# A helical minibinder against a Bacteroidota antibiotic biosynthesis monooxygenase

The starting design was a 68-residue minibinder with four helices, three of which lay against its target, an antibiotic biosynthesis monooxygenase from Bacteroidota. All structures and binding outcomes here were computed, and none was measured.

Target sequence: MIVRLVKMTFRPEEVQRFQGLFERWKDKIIGSPGCLALELLHDVEDPCVFFTHSHWRSPADLEAYRVSDVFGNVWPVVKTLFSSPAEAWSTTSEHLLPERKSSTPHLPE

Starting binder: GSEEEFERLKEEYVEELERAPDFEREMRRIYRRLMKSGSSFAQALMVAIIARMRGNRRFREFMRRLAQ

Predicted complex (target, then binder):
């Protein structure tokens, strides 16, 4: 399993445009073969900084997505909105600890 | 059976890519052809082709251009 992070830094006037593009793009990304999870993160300090955090079954699944028309139709447009070049990391999970609840456990389901 | 057909098709597409004068054009053509149907067989085949090609120099160069 690959955990992929992509850091994007946008010009301030382009942030809402990116958010709109991502709203249309996200369902096509998660629907790609081998995409197991997708999360858009927004930096708490810098309103222009976002991350995509995604999980892929294998490196080949991620590479197939990057060859796809889904990626090819949108990524070149998103790149024009940056104030600095994007950065990306493809990693494997070394340790994953269980999530802890932040509230009382007695809420009914 | 269908596993033998899958492997045969995979190798045929890999050979087409290895011989292609324009690697990017051929890779995109194959992707579009396979993904047109949206079938699980075609999706699995596309991923298997890429897995087979990951060590290939022309493939690595193509992937680097996509990162830009």
């Amino acid at each position: 399993m690959i955990v992929r992070l992509v850091k994007m830094t946008f010009r301030p006037e382009e942030v809402q445009r990116f958010q709109g593009l991502f709203e249309r793009w996200k369902d096509k990304i998660i629907g790609s073969p081998g995409c197991l999870a997708l999360e858009l993160l927004h930096d708490v300090e810098d309103p222009c900084v976002f991350f995509t955090h995604s999980h892929w079954r294998s490196p080949a699944d991620l590479e197939a997505y990057r060859v796809s028309d889904v990626f090819g139709n949108v990524w070149p447009v998103v790149k024009t909105l940056f104030s600095s070049p994007a950065e990306a990391w493809s990693t494997t999970s070394e340790h994953l600890l269980p999530e802890r609840k932040s509230s009382t456990p007695h809420l009914p389901e | 059976g269908s596993e033998e057909e899958f492997e045969r098709l995979k190798e045929e597409y890999v050979e087409e890519l290895e011989r292609a004068p324009d690697f990017e054009r051929e890779m995109r053509r194959i992707y579009r052809r396979l993904m047109k149907s949206g079938s699980s067989f075609a999706q699995a085949l596309m991923v298997a082709i890429i897995a087979r090609m990951r060590g290939n120099r022309r493939f690595r160069e193509f992937m680097r251009r996509l990162a830009q």

The interface centred on the target's mostly helical stretch from Pro59 to Asp69. Binder helix 2 met target Val67, Ser68 and Asp69, helix 3 covered target Ala60, Glu63 and Ala64, and helix 4 lay over target Glu63, Arg66 and Val67. Salt bridges joined binder Arg32 to target Asp69, and binder Arg54 and Arg60 to target Glu63.

Each variant was made by substituting residues in the parent, meaning the best binder design up to that point.

## Helix 2 beside target Val67 and Ser68

With p.Tyr31His/p.Asn56Ser, computed binding went down. Binder Tyr31 had rested against target Val67 and Ser68, while binder Asn56 sat in a loop with no lasting target contact. Histidine offers a smaller, more polar ring, but the variant could not be placed reliably, so its contacts were unknown.

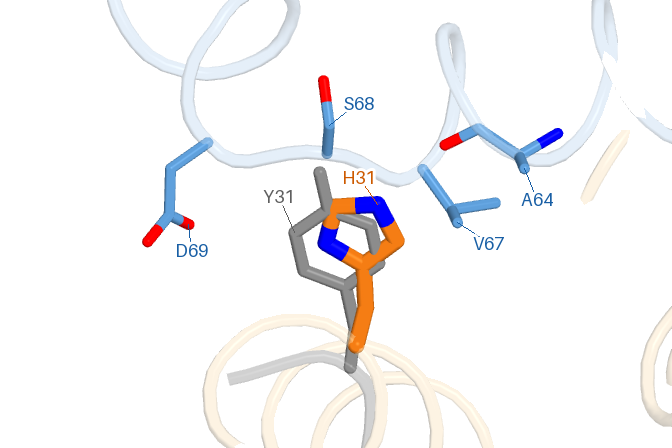
The binder's p.Tyr31His beside target Ala64, Val67, Ser68 and Asp69, with the old side chain gray, the new one orange and target residues blue. Only one of the repeated predictions is pictured each time, with dashes for its possible hydrogen bonds; only those that persist from model to model count as bonds in the text.

The variant p.Tyr31His/p.Gln43Arg was also expected to be a weaker binder. It put a long, charged side chain in place of binder Gln43, which had touched target Pro33. Again no dependable pose emerged, and the starting design remained the parent.

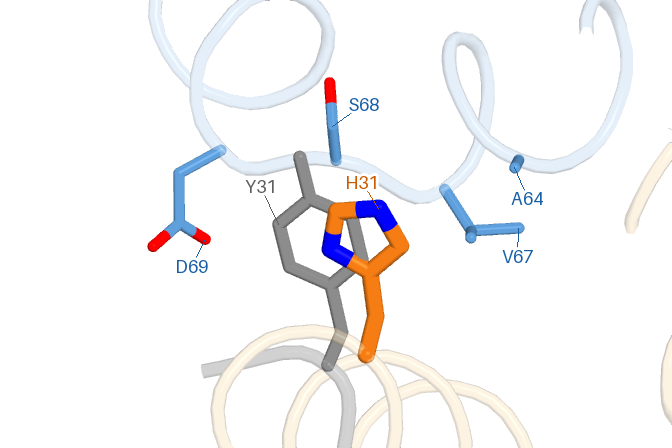
The p.Tyr31His site with target Ala64, Val67, Ser68 and Asp69.

With p.Glu15Ala/p.Tyr31His/p.Ala67Asp, the modelled interaction got much stronger, and this variant became the parent. Binder Ala67 had only grazed target Arg66 and Trp75, whereas the new aspartate formed salt bridges with target Arg4 and Arg66. Binder His31 kept the tyrosine's packing and added a hydrogen bond to the backbone of target Ala64. Binder position 15 stayed out of contact.

Elsewhere, binder Leu66 reached target Phe71, binder Val47 left target Ala60 and Asp61, and binder Met63 lost a backbone hydrogen bond to target Arg66. Pairing an acid with the target's arginines is a plausible source of the gain, especially since His31 had appeared in both earlier variants, but no substitution was tested alone.

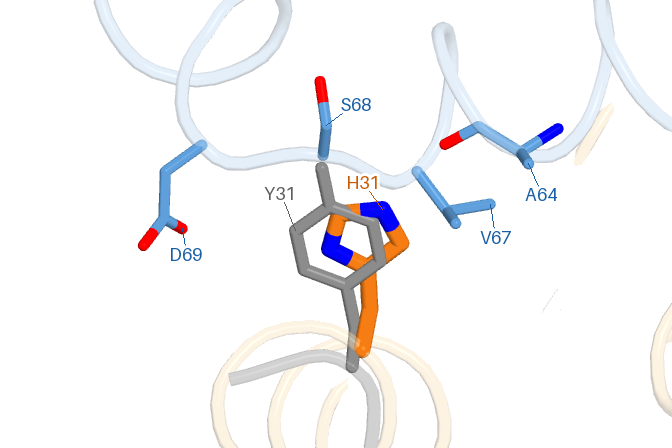
The binder's p.Tyr31His among target Ala64, Val67, Ser68 and Asp69.

## Helix 4 and the surrounding scaffold

Computed binding went up with p.Leu17Ala/p.Arg57Pro, and both substitutions were carried forward. Neither position held a steady target contact before or after. Binder Arg28 gained packing against target Val67 as binder Met27 lost it, and binder Met63 regained its backbone hydrogen bond. Proline often suits the start of a helix and may have steadied helix 4, though the contacts offered no direct explanation.

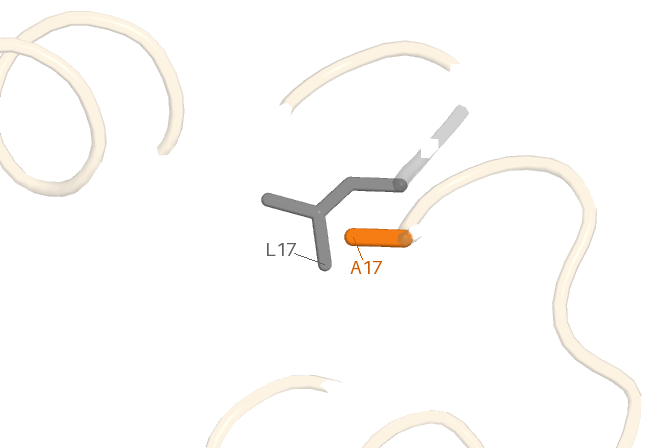
The binder's p.Leu17Ala, with no target residue near enough to draw.

The combination p.Arg32Phe/p.Leu66Tyr/p.Gln68Asp made the modelled interaction much weaker. In the parent, binder Arg32 paired with target Asp69, binder Leu66 lay against target Arg66 and Phe71, and binder Gln68 made a backbone hydrogen bond to target Lys79. Phenylalanine cannot form a salt bridge and tyrosine may have fitted the leucine's site poorly, but there was no trustworthy pose to check.

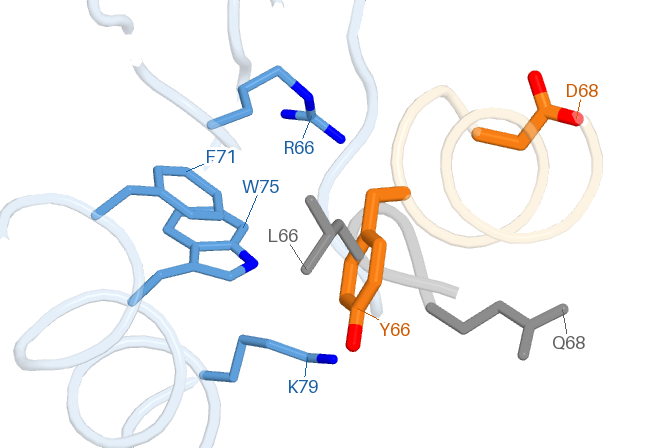
The substitutions p.Leu66Tyr/p.Gln68Asp laid onto the parent's pose, with target Arg66, Phe71, Trp75 and Lys79.

For p.Phe23Leu/p.Glu26Ala/p.Asp67Ser, computed binding fell sharply. The variant's placement was uncertain, and of the replaced binder residues only Asp67 had steadily engaged the target. Neutral serine cannot keep its salt bridges to target Arg4 and Arg66, a likely cost, although changing binder Phe23 might also have disturbed the fold.

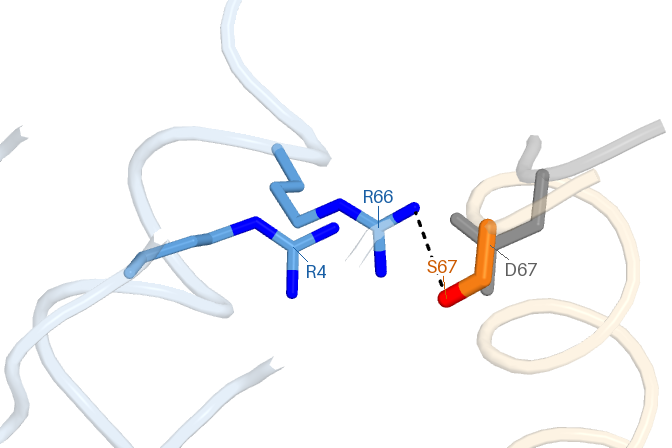
The binder's p.Asp67Ser near target Arg4 and Arg66.

## Helices 2 and 3 along target Ala60 to Asp69

The variant p.His31Tyr/p.Asn56Tyr/p.Phe62Met was expected to be a much weaker binder. Binder His31 had lain against target Val67 and Ser68, and the restored tyrosine met target Ala64 and Ser68 instead. Binder Met62 touched target Val67 as the phenylalanine had, and binder position 56 remained off the interface. These modest shifts did not explain so large a drop.

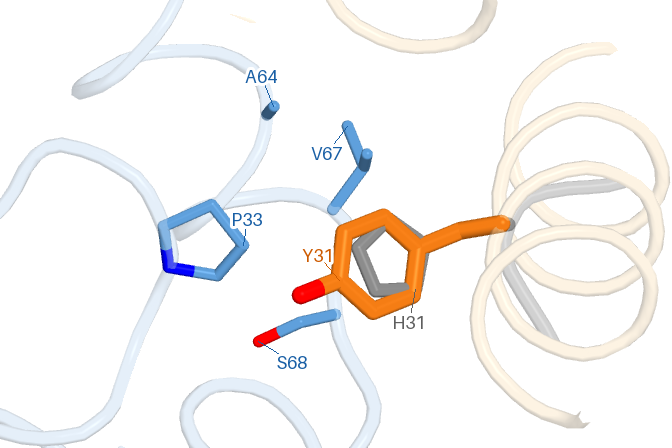
The binder's p.His31Tyr with target Pro33, Ala64, Val67 and Ser68.

With p.Gly1Ser/p.Lys36Glu/p.Ala51Glu, the modelled interaction got stronger, giving a new parent. Binder Ala51 had scarcely reached target Ala60, and the longer glutamate settled against it. Binder positions 1 and 36 had no stable target contact in either form. The extra packing may have helped, as may the more negative overall charge.

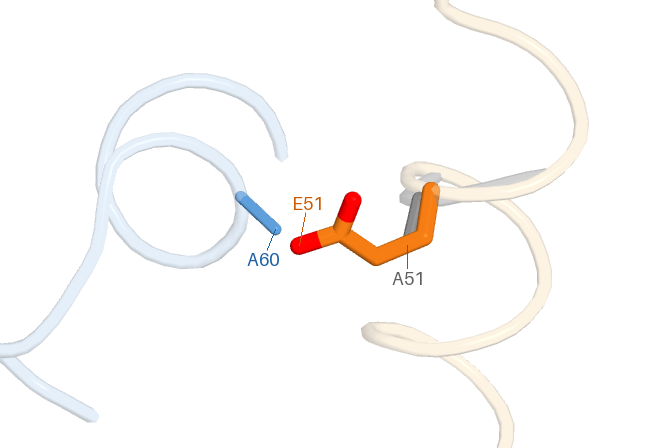
The binder's p.Ala51Glu next to target Ala60.

Computed binding went far down with p.Gln43Met/p.Arg54Trp. Binder Gln43 had touched target Pro33, and binder Arg54 had both leaned on target Glu63 and paired with its charge. The variant found no convincing pose, possibly because a bulky, neutral tryptophan is a poor partner for that carboxylate.

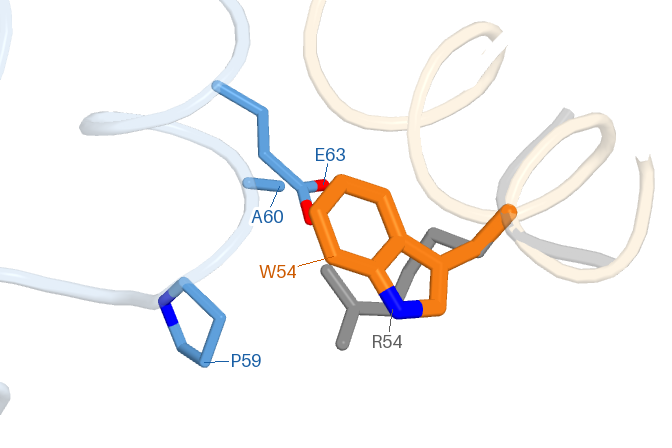
The binder's p.Arg54Trp overlaid on the parent's pose, near target Pro59, Ala60 and Glu63.

The set p.His31Val/p.Ile50Met/p.Arg54Asn likewise gave a much weaker modelled interaction. In this parent, binder His31 hydrogen-bonded to the backbone of target Ala64, and binder Ile50 covered target Ala60, Glu63 and Ala64. Valine's side chain cannot hydrogen-bond, methionine is more flexible than isoleucine, and asparagine lacks arginine's reach and charge. Without a reliable pose, any of these could have been responsible.

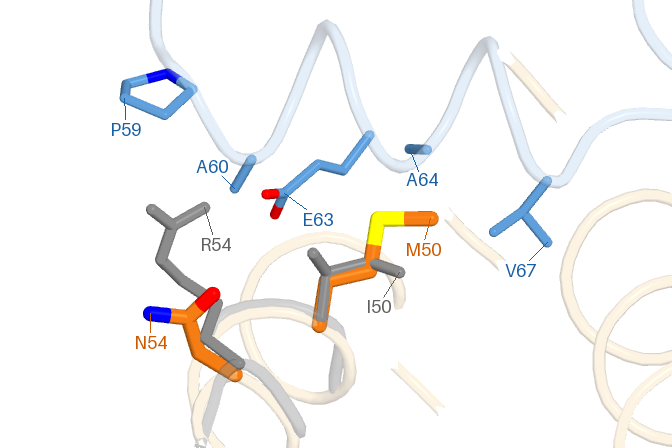
The substitutions p.Ile50Met/p.Arg54Asn laid onto the parent's pose, with target Pro59, Ala60, Glu63, Ala64 and Val67.

With p.His31Phe/p.Arg32Lys/p.Arg54Lys, computed binding dropped steeply. The variant could not be positioned with confidence, even though it kept a ring and both positive charges. Target Asp69 and Glu63 may prefer arginine's broad hydrogen-bonding group to lysine's amine, or the loss of histidine's bond to target Ala64 may have mattered more.

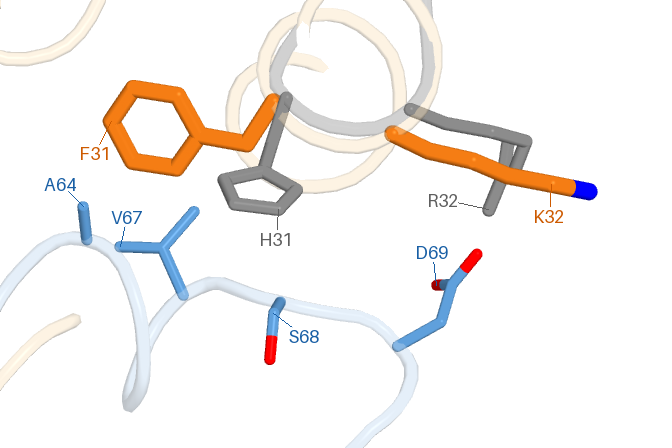
The substitutions p.His31Phe/p.Arg32Lys overlaid on the parent's pose, beside target Ala64, Val67, Ser68 and Asp69.

## The binder's C-terminal end at target Arg66 and Phe71

The variant p.Arg32Val/p.Glu51Met/p.Leu66Asp was expected to be a far weaker binder. It removed the salt bridge to target Asp69 and changed the residue touching target Ala60. It also put a charge where binder Leu66 had met the ring of target Phe71, probably a poor match, although the new contacts could not be established.

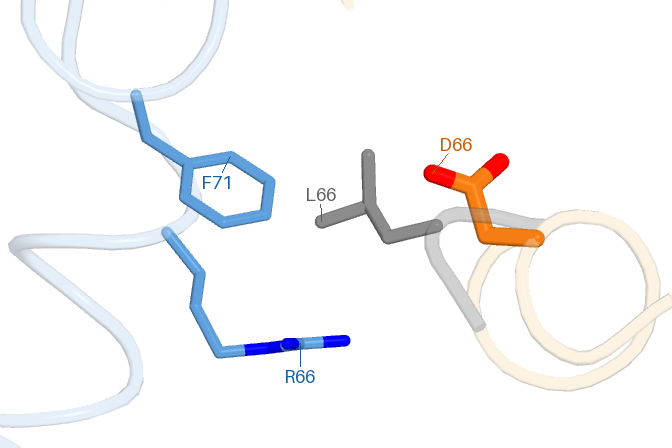
The binder's p.Leu66Asp laid onto the parent's pose, with target Arg66 and Phe71.

For p.Arg32Tyr/p.Met35Trp/p.Leu66Asp, the modelled interaction again got much weaker. Binder Met35 had only brushed target Pro33, and no clear pose showed where the tryptophan went. Like the previous variant, this one lost binder Arg32 and introduced Asp66, which made those shared changes suspects without separating them.

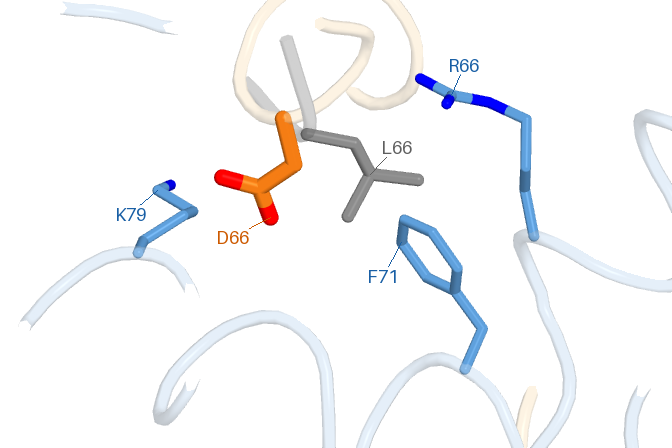
The binder's p.Leu66Asp overlaid on the parent's pose, near target Arg66, Phe71 and Lys79.

Computed binding went down with p.Glu51Gln/p.Leu66Tyr/p.Asp67Ile. Binder Gln51 still touched target Ala60. Binder Tyr66 lay against target Phe71 and Trp75, but lacked the leucine's contact with target Arg66 and its backbone hydrogen bond to target Trp75. Binder Ile67 met target Ala88, giving up the aspartate's salt bridge to target Arg66. New packing by binder His31 and Ile50 on target Val67, and binder Met63 on target Arg66, apparently did not compensate.

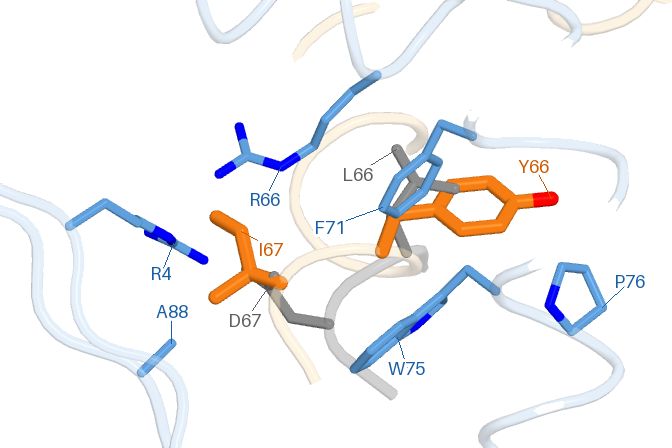
The substitutions p.Leu66Tyr/p.Asp67Ile with target Arg4, Arg66, Phe71, Trp75 and Ala88.

The combination p.Arg28Gln/p.Phe59Lys/p.Leu66Trp was expected to be a much weaker binder. Binder Arg28 had hydrogen-bonded to the backbone of target Val67 and Ser68, and binder Phe59 had rested on target Glu63. Glutamine may have been too short, lysine a poor stand-in for a ring, or tryptophan too large beside target Phe71. The pose was too uncertain to say.

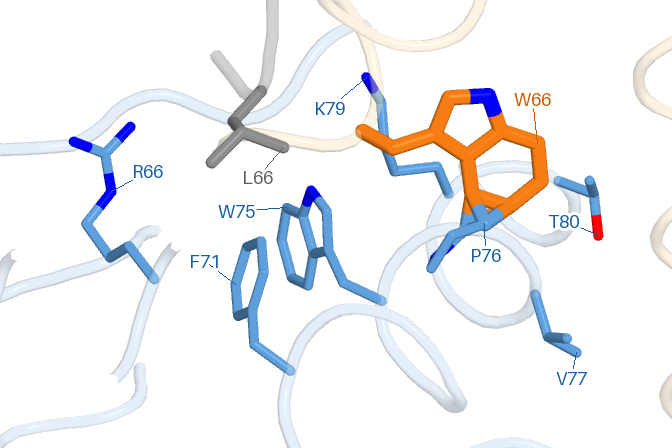
The binder's p.Leu66Trp among target Arg66, Phe71, Trp75 and Lys79.

With p.Gln43Ile/p.Asp67Trp, computed binding fell a long way. The variant altered the residue touching target Pro33 and replaced the acidic partner of target Arg66 with a large neutral ring. No credible pose resulted, but the outcome agreed with the other variants that removed binder Asp67's charge.

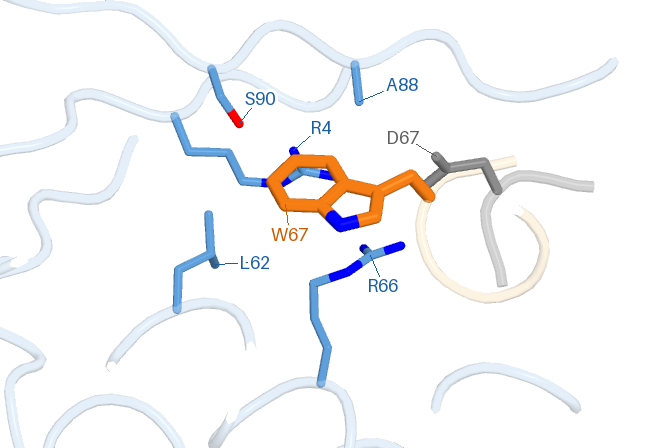
The binder's p.Asp67Trp laid onto the parent's pose, with target Arg4, Leu62, Arg66, Ala88 and Ser90.

The modelled interaction got weaker with p.Arg52Glu/p.Asn56Ser/p.Asp67Glu. Binder Glu67 formed salt bridges with target Arg4 and Arg66, whereas this parent's aspartate paired only with target Arg66, so the contacts did not account for the decline. The more flexible glutamate may have carried a cost, or binder positions 52 and 56, both without steady target contacts, may have acted indirectly.

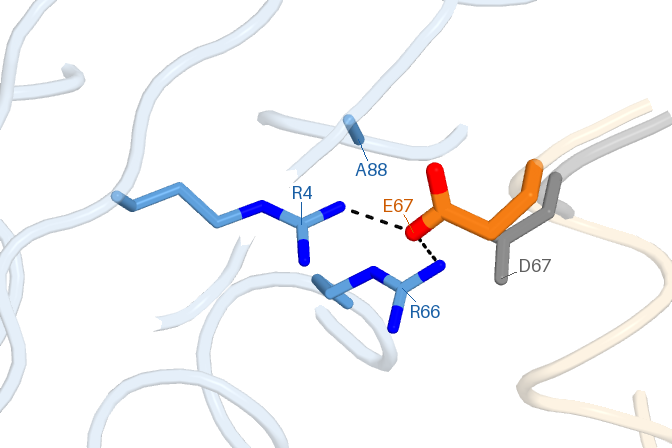
The binder's p.Asp67Glu near target Arg4, Arg66 and Ala88.

## The whole interface

The best design was the parent produced by p.Gly1Ser/p.Lys36Glu/p.Ala51Glu, which also carried p.Glu15Ala/p.Tyr31His/p.Ala67Asp and p.Leu17Ala/p.Arg57Pro. Its interface was confidently predicted, and it was expected to be a much stronger binder than the starting design.

Final binder: SSEEEFERLKEEYVAEAERAPDFEREMRRIHRRLMESGSSFAQALMVAIIERMRGNPRFREFMRRLDQ

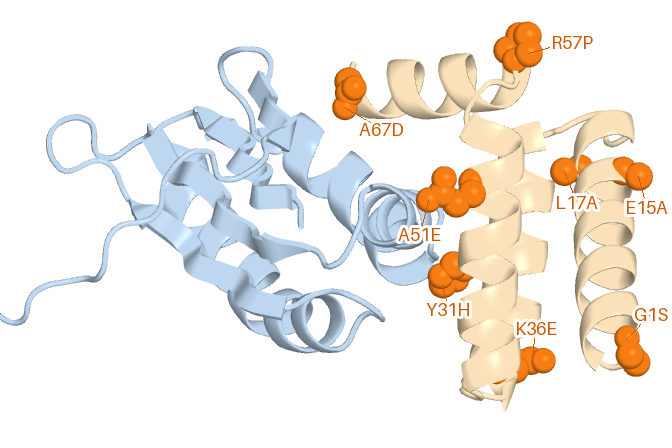
The final complex, with the target pale blue, the binder pale orange and side chains that differ from the start as orange spheres.

Because substitutions always came in groups, the preference at any one position is an inference. The predictions favored matching the target's local charges, with arginine at binder positions 32 and 54 facing target Asp69 and Glu63, and aspartate at binder position 67 facing target Arg66, with target Arg4 nearby. They also favored side chains that hydrogen-bond to the target's backbone, as binder Arg28 and His31 did.

Between these polar contacts, the favored design kept hydrophobic packing: binder Ile50 over target Ala60 and Ala64, binder Phe59 and Met63 along target Glu63, binder Phe62 on target Val67, and binder Leu66 against target Arg66 and Phe71. Binder Gln43 and Glu51 added contacts with target Pro33 and Ala60, respectively.

The predictions disfavored variants that neutralized the salt-bridging residues, swapped the arginines at binder positions 32 and 54 for lysine, replaced binder His31, or put an acid or a large aromatic ring at binder position 66. Extra contacts alone did not ensure stronger computed binding.